The site on the ribosomal silencing factor RsfS poses a mixed chemical problem: aromatic and aliphatic side chains lie among carboxylates and polar loops, so a binder must cover nonpolar surface while satisfying nearby charges and backbone groups. The binder is an antibody Fv, numbered sequentially along each chain. All structures and outcomes here come from computation, and no affinity is measured.

Target: MLEHINNTTNNSASDAARLTLDVASEKNATDIILMDMRSVCSFTDYFVVATAESRRQMQALVDDIDDTLRKLGTKPNHIEGTTEGGWILLDYVDFIVHVFSPEERDNYQIERYWRNAPVIFKIQ

Starting design: VH: QVQLKESGPGLVAPSQSLSITCTVSGFSLTRYHVNWVRQPPGKGLEWLGMISSKGSTSYNSALKSRLSISKDNSKSQVFLKMNSLHTDDTARYYCARLKIFALDYWGQGTTLTVSS VL: DIQMTQSPASLSASVGETVTITCRASGNIVQMLAWYQQKQGKSPQLLVYYSSRLEDGVPSRFSGSGSGTQYSLKINSLQPEDFGSYYCQHNSGNGATFGGGTKLEIK

Co-folded model of the target and the binder:
Amino acid sequence: MLEHINNTTNNSASDAARLTLDVASEKNATDIILMDMRSVCSFTDYFVVATAESRRQMQALVDDIDDTLRKLGTKPNHIEGTTEGGWILLDYVDFIVHVFSPEERDNYQIERYWRNAPVIFKIQ
Amino acid sequence: QVQLKESGPGLVAPSQSLSITCTVSGFSLTRYHVNWVRQPPGKGLEWLGMISSKGSTSYNSALKSRLSISKDNSKSQVFLKMNSLHTDDTARYYCARLKIFALDYWGQGTTLTVSS
Amino acid sequence: DIQMTQSPASLSASVGETVTITCRASGNIVQMLAWYQQKQGKSPQLLVYYSSRLEDGVPSRFSGSGSGTQYSLKINSLQPEDFGSYYCQHNSGNGATFGGGTKLEIK
Repeated sequence: MLEHINNTTNNSASDAARLTLDVASEKNATDIILMDMRSVCSFTDYFVVATAESRRQMQALVDDIDDTLRKLGTKPNHIEGTTEGGWILLDYVDFIVHVFSPEERDNYQIERYWRNAPVIFKIQ
Repeated sequence: QVQLKESGPGLVAPSQSLSITCTVSGFSLTRYHVNWVRQPPGKGLEWLGMISSKGSTSYNSALKSRLSISKDNSKSQVFLKMNSLHTDDTARYYCARLKIFALDYWGQGTTLTVSS
Repeated sequence: DIQMTQSPASLSASVGETVTITCRASGNIVQMLAWYQQKQGKSPQLLVYYSSRLEDGVPSRFSGSGSGTQYSLKINSLQPEDFGSYYCQHNSGNGATFGGGTKLEIK
């Protein structure tokens, strides 16, 4: 009976994406958004986008996200980019995490490109 | 270690159907997405469609009515079907793995000739 | 549908020269663009994704840049192995479009 109730809303990907948002907030990332990509992208369900103000904060945030999600059984397909490049991407298949420097956040303008994707949550 | 390999019929008559199989190794079809691309002789690349890790499909709008992409995760195979072939469908057909928004590994391709 | 216009269609240059290939999108693609190299008789190989990010193993003499509707691939200090065809590609998340290609010939 209770297992059927779990199928009325989204799933472990939505929960993991929300947890990632919480980790980013606890690490003082800014401009944190969760985007529902299902209507605009065929290969993933959510984007989590966050800005880290320094290379050190960016690396700490990426490490914490990776560690937290692995403890809950969620591991990435791969992790792309570097702190020196101002962008790191964590690919969890059903959701993708983008951690940007302020400069690269403005350069890539993820929200503008997918402006038709619903924004589920916004922090700052 | 990541490999994709296409196999198909080589030669098909007009109005018939095409079926090409992409066999992959070194990665799981439940975690990566596969695209189909073709290249007519002496011409450029044309995207045909994609199947996602979860089985969702998308197609080139100009060809959508004739295309079908499916897969068998347990056999590590992706299938391209194309109906109502014409001679303009003569091309080399590739399957390629999608890494986010770019195709990082490609098969060697298989040539299809559509001729009477 | 986004259309990709690539120029020039062909280009000749000497070893050691620097060349630039351009790609214009019919609408703002916000750096959602990749570059591929295809040597004669071979499959395409990814060079650049997200407009400016080099794929692992690609020599640093390759670089991508651009924003909005205008994008470029630059090859510094051309080597004999760099000749072949180059393609840009936009991927929207739901589909892809290639540019028409550029054939780079070494003098």

Each mutant is built on, and compared with, the best design so far, the incumbent.

## Mutant 1

Heavy-chain S58A + light-chain N28D is predicted to be harmless but no better, and is not kept. Light-chain Asp28 turns a glancing contact with target Arg112 into a salt bridge, while heavy-chain Ala58, like the serine, only grazes target Ser42. Heavy-chain Met50 loses its packing on target Phe43, possibly offsetting the new bridge.

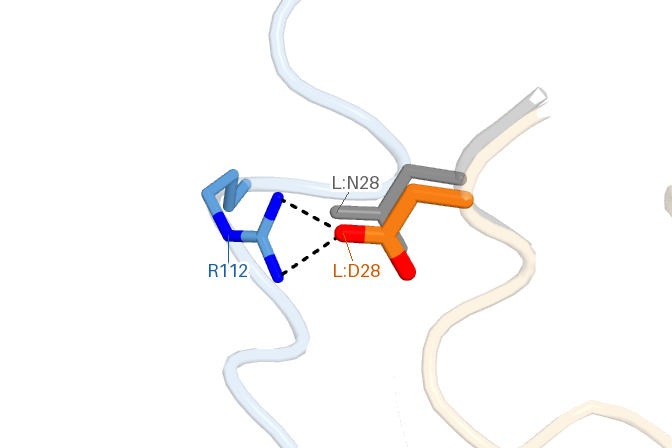
Light-chain N28D beside target Arg112, with the old side chain gray, the new one orange and target residues blue. Each close-up shows one of several predicted models, with close polar atoms joined by dashes; the discussion ignores those that don't recur across predictions.

## Mutant 2

Heavy-chain S52R + L98F is expected to be a stronger binder and becomes the incumbent. In CDR-H2, Ser52 packs only on target Phe43; Arg52 also covers Ser42 and Thr44 and forms salt bridges with Asp45 and Asp94, although heavy-chain Lys54 gives up its own bridge to Asp94. In CDR-H3, Phe98 replaces leucine against target Phe43. A long cation plausibly suits this acidic patch, but neither mutation is tested alone.

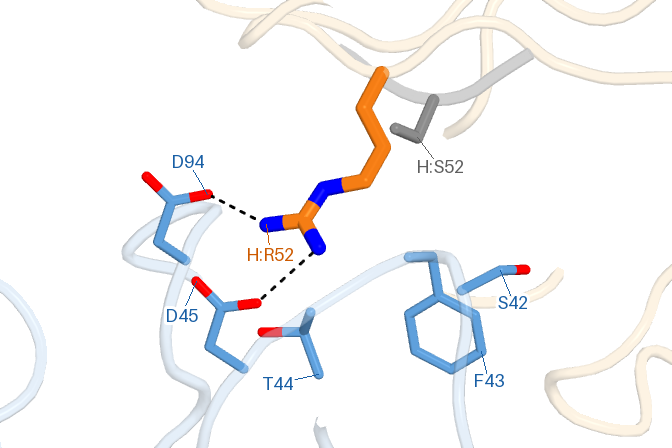
Heavy-chain S52R with target Ser42, Phe43, Thr44, Asp45 and Asp94.

## Mutant 3

Heavy-chain Y32W + R97L scores far below the incumbent. Tyr32, in CDR-H1, now packs on target Asn77 and His78 and hydrogen-bonds to the latter, which heavy-chain Arg97 only brushes. The mutant has no reliably placed complex, so its contacts cannot explain the decline.

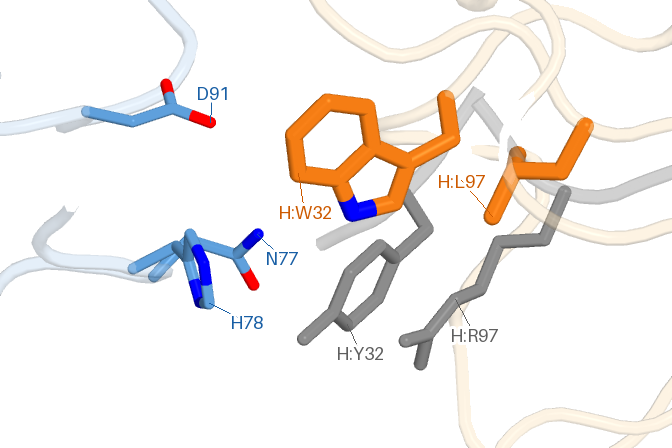
Heavy-chain Y32W + R97L near target Asn77, His78 and Asp91.

## Mutant 4

Heavy-chain Y32E + light-chain N28Q is predicted to be highly damaging. Heavy-chain Glu32 hydrogen-bonds to target Asn77 but loses the ring's packing and the bond to His78, and neighboring Arg31 releases the backbone of target Lys75. Light-chain position 28 remains marginal to target Tyr113, pointing to the tyrosine's removal as the likelier cause.

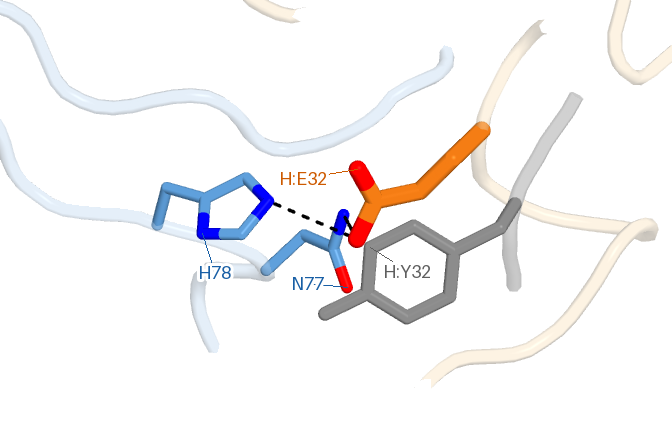
Heavy-chain Y32E with target Asn77 and His78.

## Mutant 5

Heavy-chain S58L + light-chain N28M is predicted to be tolerated, leaving the incumbent in place. Heavy-chain Leu58 gains packing on target Ser42, light-chain Met28 still only skims target Tyr113, and light-chain His90 stops packing on that tyrosine. Both mutated positions appear peripheral.

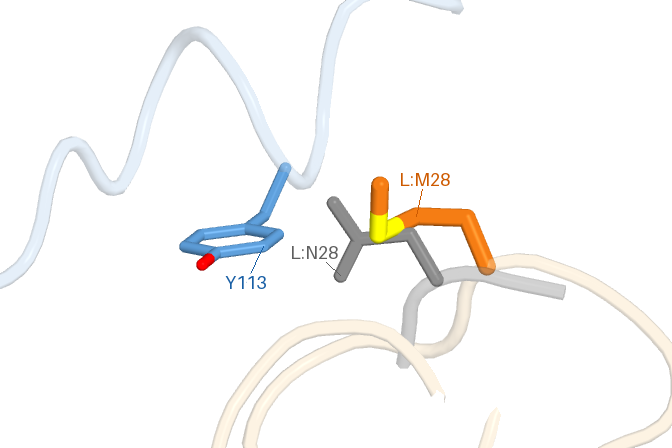
Light-chain N28M near target Tyr113, with the old binder laid onto the new pose.

## Mutant 6

Heavy-chain Y32N + light-chain G93N is inferior by the score. Heavy-chain Asn32 bonds to target Asn77 but, like glutamate, abandons His78. In CDR-L3, Gly93 makes backbone hydrogen bonds to target Ser42, which Asn93 trades for packing on Val40. Glycine may permit a backbone geometry that asparagine disfavors, though either mutation could be responsible.

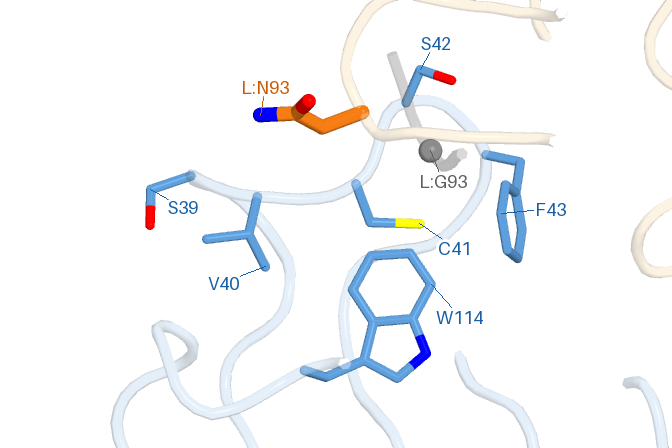
Light-chain G93N beside target Ser39 through Phe43 and Trp114.

## Mutant 7

Heavy-chain R31F + Y32H is expected to be a much weaker binder, and no dependable pose emerges. In the incumbent, Arg31 packs on target Asn77 and hydrogen-bonds to it and to the Lys75 backbone. Phenylalanine has no side-chain donors to do likewise, but the simultaneous loss of heavy-chain Tyr32 prevents attribution.

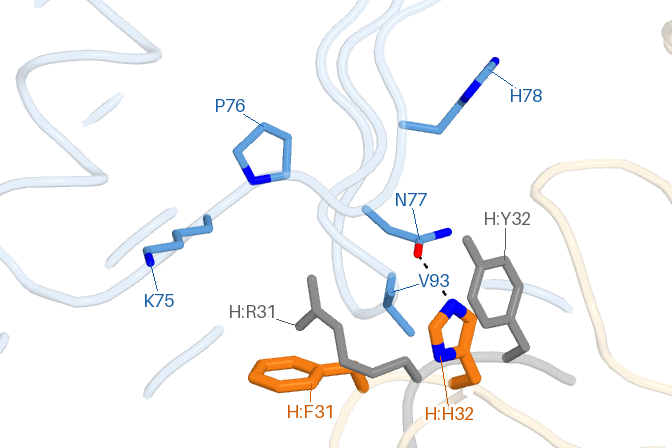
Heavy-chain R31F + Y32H near target Lys75 through His78 and Val93.

## Mutant 8

Despite its conservative chemistry, heavy-chain Y32F + R97K scores far below the incumbent. Phe32 retains packing on target Asn77 but neither packs on nor bonds to His78, and heavy-chain Lys97 has no persistent target contact. The tyrosine hydroxyl may matter, as may an indirect role of the arginine.

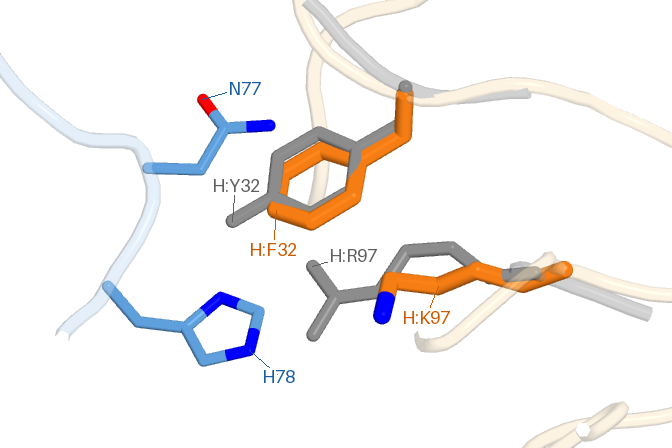
Heavy-chain Y32F + R97K with target Asn77 and His78.

## Mutant 9

Heavy-chain R31E + light-chain Q31Y is predicted to be very harmful. The first mutation puts an acceptor where arginine donates hydrogen bonds around target Lys75 and Asn77; the second enlarges a CDR-L1 residue packed on target Tyr108. The resulting pose is too uncertain to distinguish their effects.

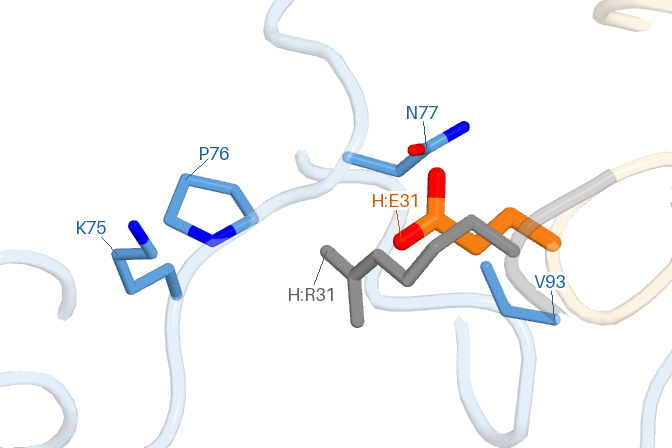
Heavy-chain R31E near target Lys75, Pro76, Asn77 and Val93.

## Mutant 10

Heavy-chain H33Y + R52W is markedly inferior by the score. His33 packs on target Phe43 and bonds to its backbone, whereas Tyr33 only grazes target Asp91. Heavy-chain Trp52 keeps contact with Phe43 but forfeits both salt bridges. The binder shifts, suggesting that two larger rings fit poorly against this loop.

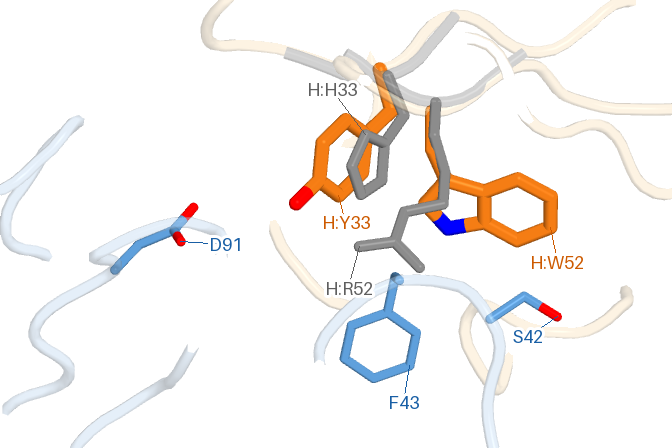
Heavy-chain H33Y + R52W with target Ser42, Phe43 and Asp91, the old binder laid onto the new pose.

## Mutant 11

Heavy-chain R52P + S53G is expected to be a weaker binder. Pro52 packs only on target Ser42, and Gly53 loses serine's faint contact with target Val93. Heavy-chain Lys54 recovers its bridge to target Asp94, apparently without compensating for the missing arginine.

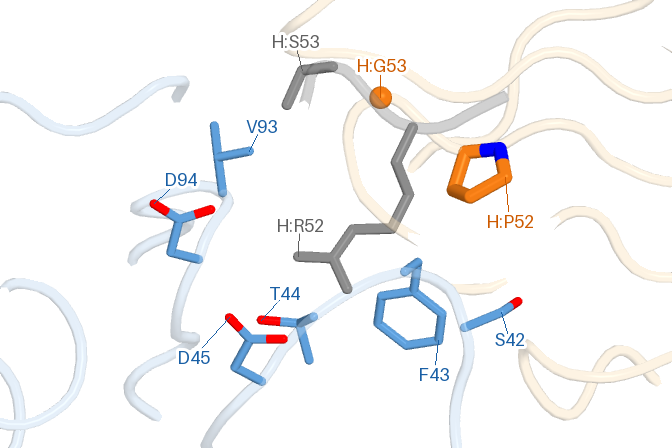
Heavy-chain R52P + S53G with target Ser42 through Asp45, Val93 and Asp94.

## Mutant 12

Heavy-chain R31H + S58G is predicted to be severely damaging, with no trustworthy pose. Position 58 makes little contact with target Ser42 and has accepted alanine and leucine, so suspicion falls on His31, probably too short to reproduce arginine's bonds to target Lys75 and Asn77. Added flexibility from glycine is not excluded.

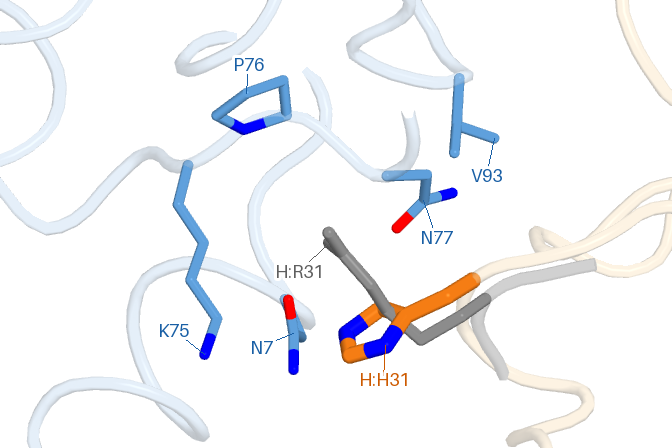
Heavy-chain R31H near target Asn7, Lys75, Pro76, Asn77 and Val93.

## Mutant 13

Heavy-chain R52K + F98Y scores far below the incumbent and cannot be positioned with confidence. Lysine preserves the charge facing target Asp45 and Asp94 but lacks arginine's branched donor group, while tyrosine adds a hydroxyl to the ring that packs on target Phe43. Either change might be costly.

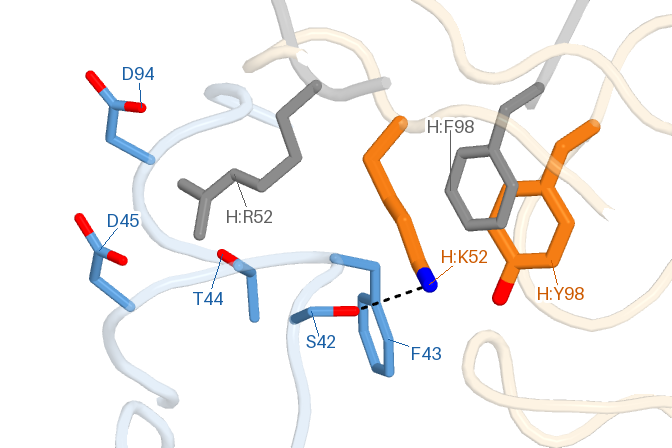
Heavy-chain R52K + F98Y near target Ser42 through Asp45 and Asp94.

## Mutant 14

Heavy-chain I100V + light-chain N94T is predicted to be advantageous and becomes the incumbent. In CDR-H3, the smaller Val100 keeps isoleucine's packing on target Leu89 and Asp91 but withdraws from Glu80. Light-chain Thr94 grazes target Val40 and Ser42, as asparagine does, and also Cys41. These small differences do not explain the gain.

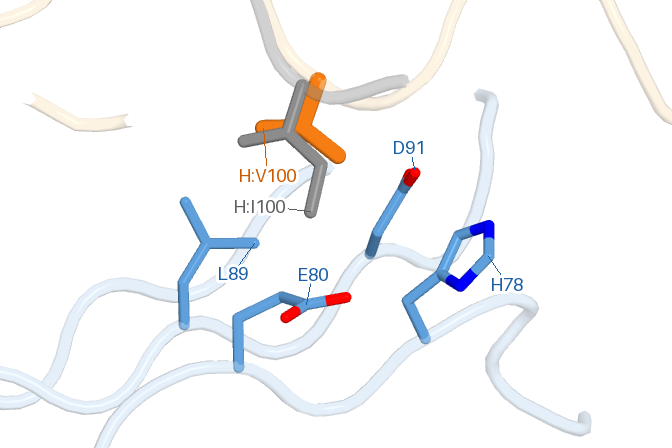
Heavy-chain I100V with target His78, Glu80, Leu89 and Asp91.

## Mutant 15

Heavy-chain R52H + light-chain R53N is expected to be a far weaker binder. Heavy-chain His52 packs on target Phe43 but loses Thr44 and both aspartate bridges. In CDR-L2, Asn53 packs on target Trp87, replacing arginine's bond to that backbone and its contact with Gly81. Both losses plausibly contribute.

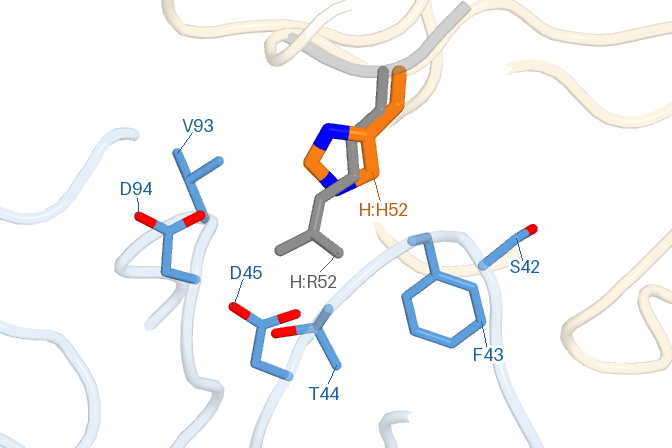
Heavy-chain R52H with target Ser42 through Asp45, Val93 and Asp94.

## Final design and site preferences

Mutant 14 is the best overall, carrying heavy-chain S52R + L98F + I100V and light-chain N94T. It scores far above the starting design, with a confidently predicted interface.

Final design: VH: QVQLKESGPGLVAPSQSLSITCTVSGFSLTRYHVNWVRQPPGKGLEWLGMIRSKGSTSYNSALKSRLSISKDNSKSQVFLKMNSLHTDDTARYYCARFKVFALDYWGQGTTLTVSS VL: DIQMTQSPASLSASVGETVTITCRASGNIVQMLAWYQQKQGKSPQLLVYYSSRLEDGVPSRFSGSGSGTQYSLKINSLQPEDFGSYYCQHNSGTGATFGGGTKLEIK

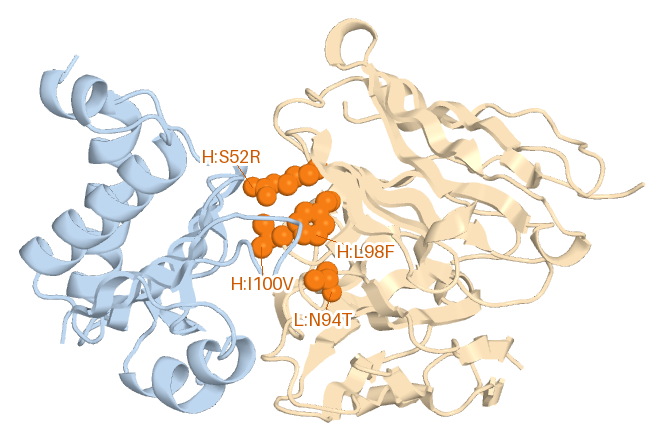
The final complex, with the target pale blue, the binder pale orange and side chains that differ from the start as orange spheres.

The predictions favor enclosing target Phe43 with heavy-chain His33, Met50, Phe98 and Phe101, while heavy-chain Arg52 bridges target Asp45 and Asp94. Along the target stretch from Lys75 to His78, they favor heavy-chain Arg31 as a long donor and Tyr32 as a hydrogen-bonding ring. The preferred design also places a compact aliphatic residue, heavy-chain Val100, on target Leu89. Its light-chain Gly93 and Arg53 bond to target Ser42 and the Trp87 backbone, and CDR-L1 covers target Tyr108, Tyr113 and Trp114.

Heavy-chain position 58 and light-chain position 28 appear permissive, with no evident reward for added contacts. Replacing heavy-chain Arg31, Tyr32 or Arg52 is best avoided: every such mutant scores below its incumbent, even with similar side chains, although each also carries a second mutation.